Client: A phenylalanine sits on a strand of my target, a META domain-containing protein from Aquimarina. How does my nanobody meet it?

Target: MGGIRIITIIFATVFMSCHIHAQIDAKLIGKWSLIKIEDSLDTISPPKTANYELIISDTTFSFSVGVNTCGYAAKTIKNTIIGAFAHCTEACCDDKVWKHFEKINYQGDFSLEDDGNTLIIVNQSGKVYLQKID

Starting nanobody, numbered sequentially along the chain: EVQLVESGGGLVQAGGSLRLFCAASGFTVSDYYMAWLRQAPGKRREWVALIANNGDTLYADSVKDRFTISRDNAKNTVSLQMNSLKPEDTAIYFCARQDGPRYDLWGQGTQVTVSS

Consultant: That is target Phe85. The nanobody's CDR3 residues Gln98 and Tyr103 rest against it and hydrogen-bond to its backbone, while CDR2 lies over target Lys75 and Ile82. These structures and binding effects are computed, not measured, and may be mistaken.

Client: Call the best design so far the template. Would p.Leu58Ser/p.Gly100Ser be preferred over it?

Consultant: No, it is predicted to bind far worse. In the template, CDR2's Leu58 covers target Ala74 and Lys75, and CDR3's Gly100 backbone bonds to target Tyr72. The variant has no reliable modelled placement, so neither serine can be singled out.

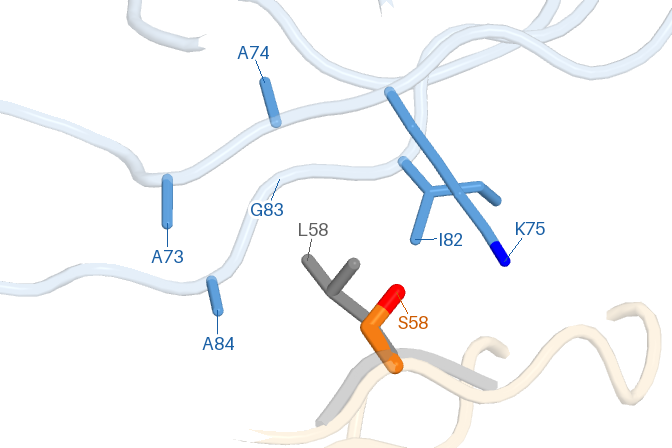
Here p.Leu58Ser is laid onto the earlier pose near target Ala74 and Lys75, with the old side chain gray, the new orange and target residues blue. Here and below, any dashes link polar atoms that lie close in one sampled model; the text follows the consensus of the predictions, so the two can differ.

Client: I'm curious whether p.Pro101Ile holds the target more firmly.

Consultant: Yes, more firmly in the prediction, so it becomes the template. Proline at this CDR3 position meets target Phe63; isoleucine also reaches Val65 and Phe85, plausibly filling that hydrophobic patch better.

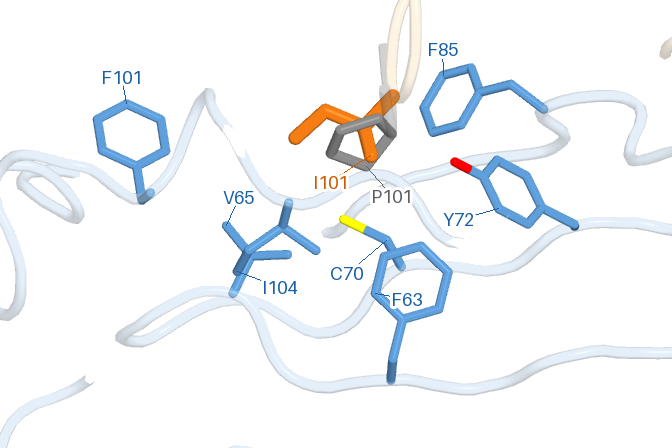
The p.Pro101Ile substitution with target Phe63, Val65 and Phe85.

Client: Is p.Ile101His harmful or helpful?

Consultant: Neither; it is predicted to be roughly neutral. Histidine gives up target Val65 but adds target Tyr72, Phe101 and Glu102, with hydrogen bonds to Tyr72 and the Ile104 backbone. Burying a polar ring may offset those gains. Ile101 stays.

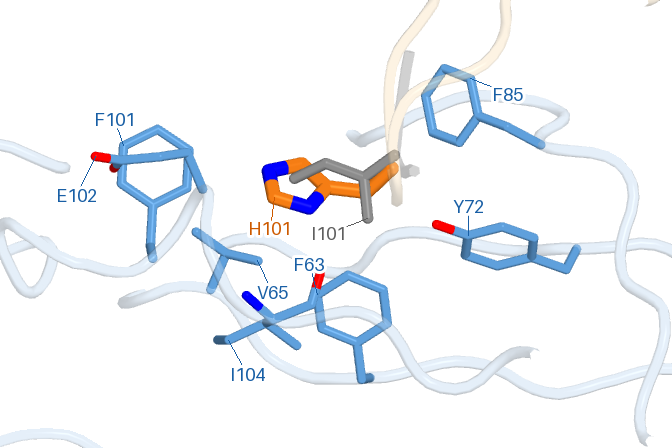
The p.Ile101His substitution with target Phe63, Tyr72, Phe85 and Ile104.

Client: Claim: p.Leu58Ile/p.Ile101Pro binds better than the template. Agree?

Consultant: Disagree; predicted binding is worse. Position 58 trades target Ala73 for Ile82, and Gly100 gains a bond to target Gln107. Proline, however, loses isoleucine's hydrophobic contacts, which may contribute.

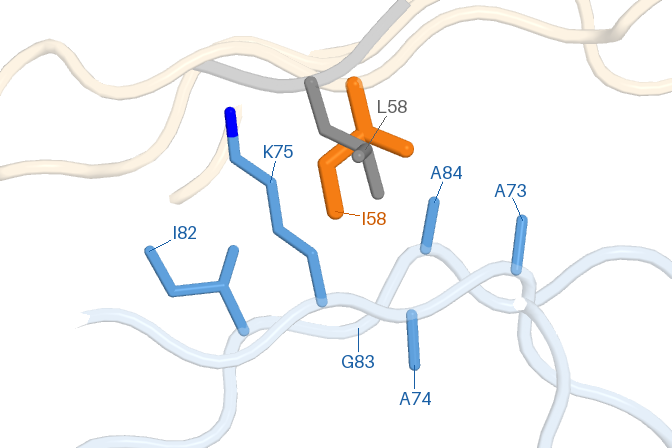
The p.Leu58Ile substitution with target Ala73, Lys75 and Ile82.

Client: Would p.Asp56Glu/p.Gly100His be preferred?

Consultant: No; neither design is predicted to bind better. In CDR2, the longer acid lies against target Ile77 and Ile82, as aspartate does. His100 exchanges glycine's bond to target Tyr72 for contact with Asn105.

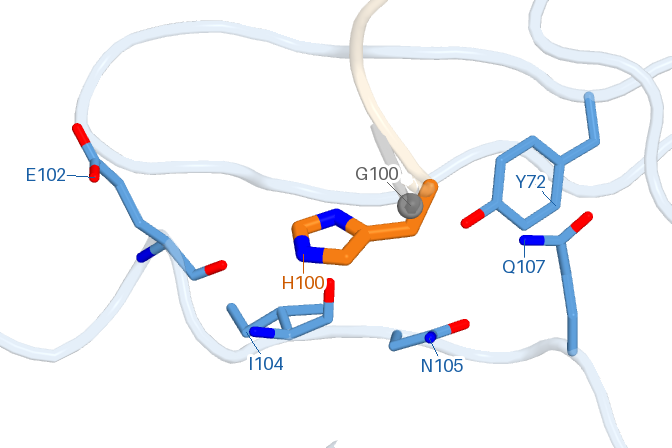
The p.Gly100His substitution with target Tyr72 and Asn105.

Client: Does p.Leu58Ile/p.Gly100His tighten the hold?

Consultant: No, the modelled hold is about as firm, so the template stands. Ile58 again swaps target Ala73 for Ile82. His100 keeps the Tyr72 bond, touches target Asn105 and bonds to the target's Glu102 backbone, without evident benefit.

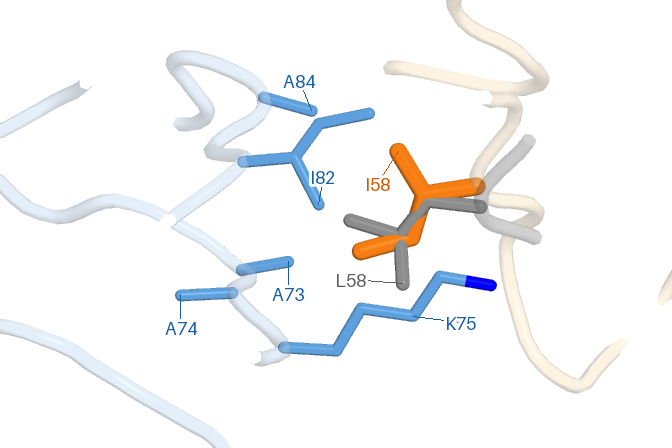
The p.Leu58Ile substitution with target Ala74, Lys75 and Ile82.

Client: Does p.Tyr33Asp/p.Asp56Ser harm or help the complex?

Consultant: It is predicted to help, and becomes the template. CDR1's Tyr33 leans on target Ile82 and Gln107, whereas aspartate hardly reaches the target. Ser56 keeps target Ile82 but releases Ile77. Gln98 loses packing on target Ala84 and Phe85, yet Ala52 gains Ile82 and Leu58 gains Gly83 and Ala84. Smaller side chains may let CDR2 settle closer, though neither substitution is isolated.

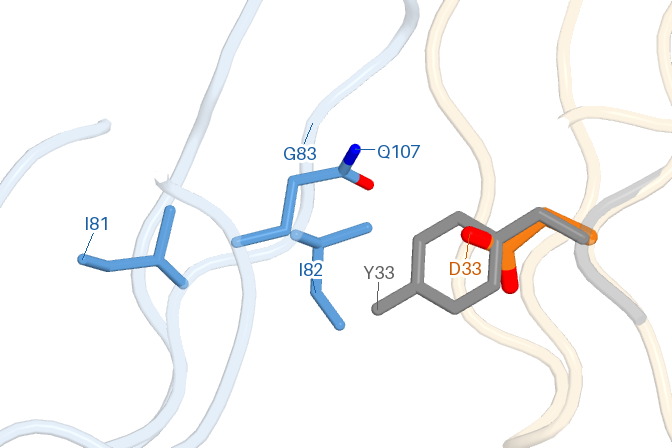
The p.Tyr33Asp substitution with target Ile82, Gly83 and Gln107.

Client: I propose that p.Leu58Ile/p.Gly100His beats this template. Agree?

Consultant: Disagree; here the pair is predicted to bind worse. Ile58 loses leucine's contacts with target Gly83 and Ala84. His100 reaches target Glu102 and Asn105 where glycine only grazes the surface, but apparently cannot compensate.

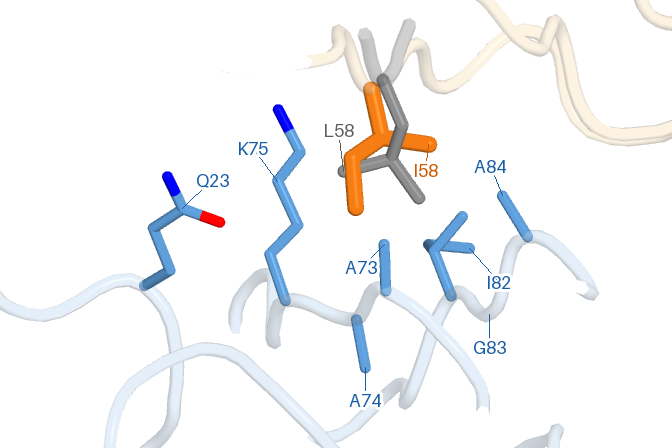
The p.Leu58Ile substitution with target Ile82, Gly83 and Ala84.

Client: Would p.Leu58Ile alone be preferred?

Consultant: No, the prediction favors the template. Isoleucine keeps target Ala74 and Lys75 and adds Ala73, but leaves Ile82, Gly83 and Ala84. Branching nearer the backbone seems to suit this particular arrangement less well.

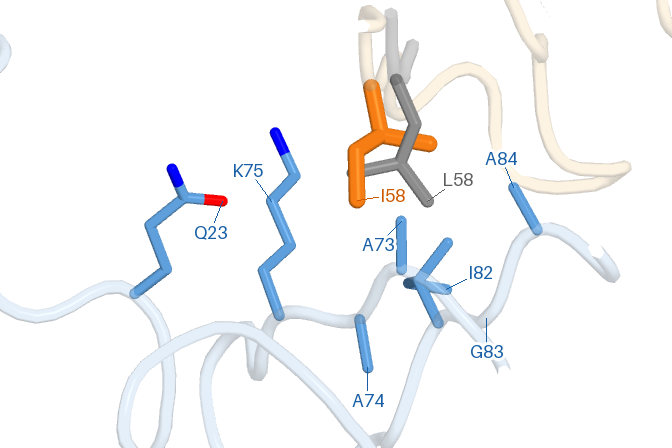
The p.Leu58Ile substitution with target Ala73, Ile82 and Ala84.

Client: I wonder whether p.Asp33His/p.Gly100His grips more firmly.

Consultant: No, far less firmly in the model. His33 adds a hydrogen bond to target Gln107, and His100 bonds to Tyr72 and touches Asn105, while Leu58 loses target Ala84. Crowding is possible, but these contacts don't explain so large a drop.

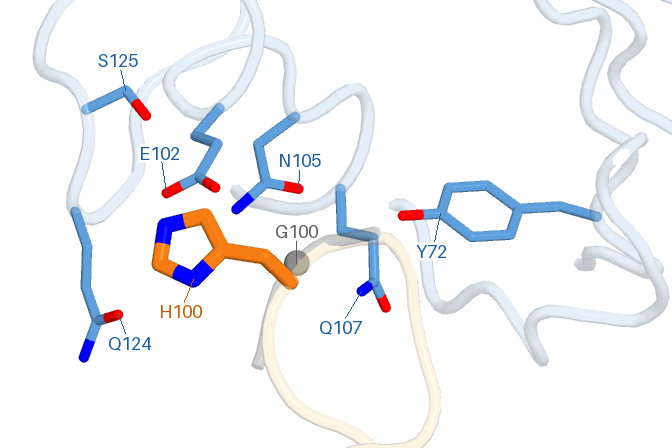
The p.Gly100His substitution with target Tyr72, Asn105 and Gln107.

Client: Is p.Ser56Tyr/p.Gln98Ile harmful or helpful?

Consultant: Very harmful, by prediction, with no dependable pose. Gln98 bonds to target Gln107 and the backbone of Gly83 and Phe85, which isoleucine's side chain cannot do. Tyrosine also puts bulk where serine meets target Ile82. Either could be responsible.

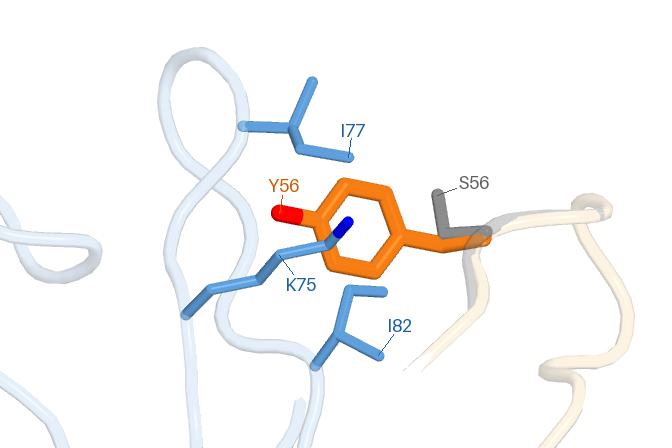
The p.Ser56Tyr substitution laid onto the earlier pose, with target Lys75, Ile77 and Ile82.

Client: Claim: p.Ser56Glu/p.Gly100His is the better binder. Agree or disagree?

Consultant: Disagree; predicted binding is about equal. Glu56 keeps target Ile82, adds Ile77 and forms a salt bridge with Lys75. His100 again reaches target Glu102 and Asn105. The template stays.

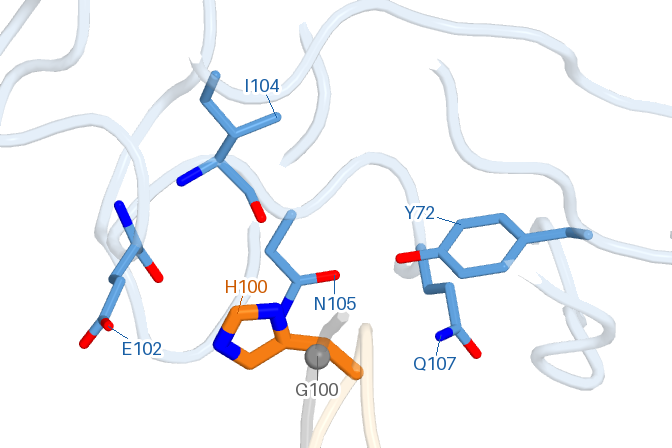
The p.Gly100His substitution with target Glu102 and Asn105.

Client: Would p.Ser56Glu by itself be preferred?

Consultant: No, it is predicted to tie, so Ser56 remains. The same salt bridge and packing appear, perhaps repaying only the cost of stripping water from the charges. The comparison also suggests His100 adds little here.

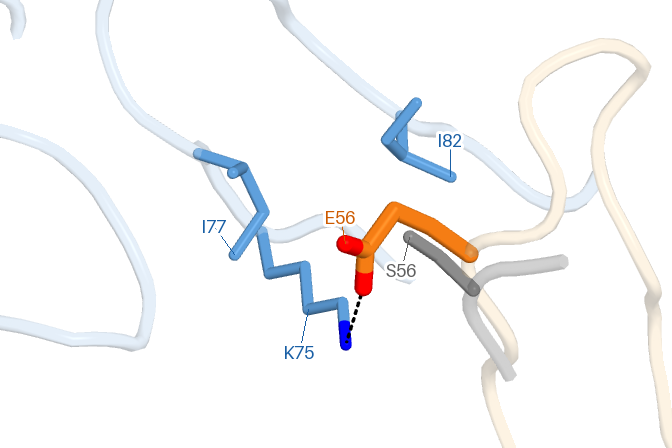
The p.Ser56Glu substitution with target Lys75, Ile77 and Ile82.

Client: On the present template, does p.Leu58Ile/p.Ile101Pro give a firmer hold?

Consultant: Yes, the predicted hold is firmer, and this becomes the template. Ile58 keeps leucine's contacts except target Ala84. Pro101 leaves the hydrophobic patch, touching target Asn105 and bonding through its backbone to Tyr72. Nanobody Asp99 gains a bond to target Gln124, and nanobody Arg102 settles against target Phe85. This pair fares worse with Tyr33 and Asp56, and Ile58 alone fares worse too, so the benefit seems to depend on CDR3 repositioning in this combination.

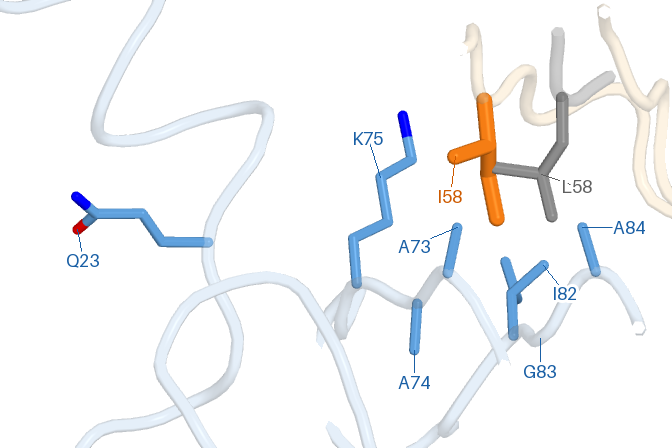
The p.Leu58Ile substitution with target Ala74, Lys75, Ile82 and Gly83.

Client: Does p.Gly100His now harm or help?

Consultant: It is predicted to do great harm. Glycine's backbone bonds to target Gln107. Histidine also bonds there and touches Asn105, but its neighbors lose their partners: Gln98 loses target Gln107, Asp99 loses Gln124, and Pro101 loses Asn105. This loop arrangement probably lacks room for the ring.

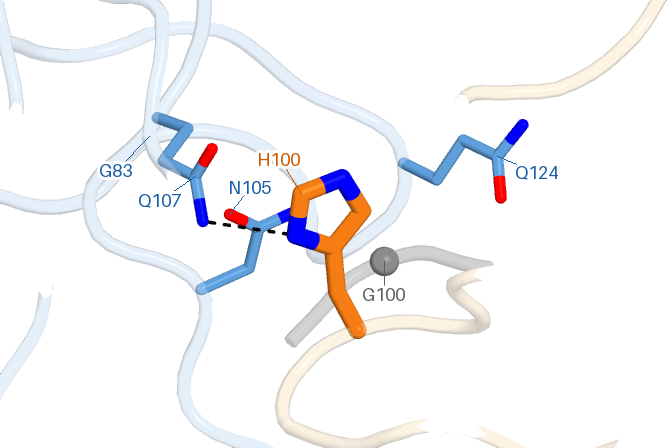
The p.Gly100His substitution with target Asn105, Gln107 and Gln124.

Client: Which design is best overall?

Consultant: The one carrying p.Tyr33Asp/p.Asp56Ser/p.Leu58Ile, with Pro101 restored. It has a confidently modelled interface and is predicted to bind far better than the start.

Final nanobody: EVQLVESGGGLVQAGGSLRLFCAASGFTVSDYDMAWLRQAPGKRREWVALIANNGSTIYADSVKDRFTISRDNAKNTVSLQMNSLKPEDTAIYFCARQDGPRYDLWGQGTQVTVSS

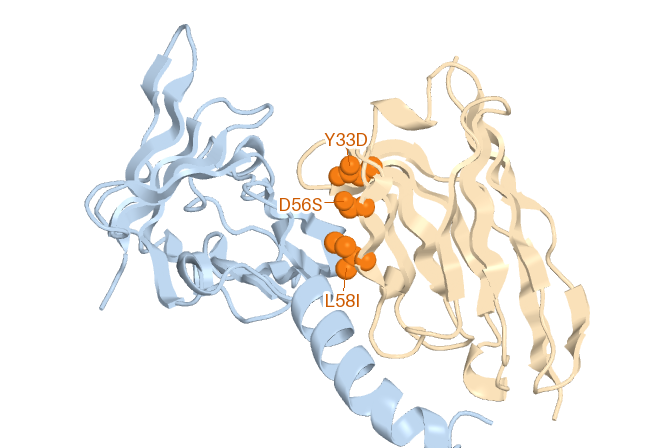
The whole final complex, with the target pale blue, the nanobody pale orange and side chains differing from the start as orange spheres.

Client: What does this target want from a binder?

Consultant: The predictions favor hydrophobic cover over its strands: nanobody Trp47, Leu50, Ala52 and Ile58 against target Ala73, Ala74, Lys75 and Ile82 through Ala84, with Thr57's backbone bonding to Lys75.

In CDR3 they favor polar Gln98 and Asp99 for target Gln107, Gln124 and the strand backbone, the long Arg102 and aromatic Tyr103 against target Phe85, and compact Gly100 and Pro101 between them. Small Asp33 and Ser56 work as a pair, though glutamate is tolerated at 56 in the designs that test it.

They argue against histidine at 100 in the final loop and, less specifically, against combinations that strip hydrophobic bulk from 58 or hydrogen bonding from 98. Avoid judging positions 58 and 101 in isolation, or assuming that an extra polar contact improves predicted binding.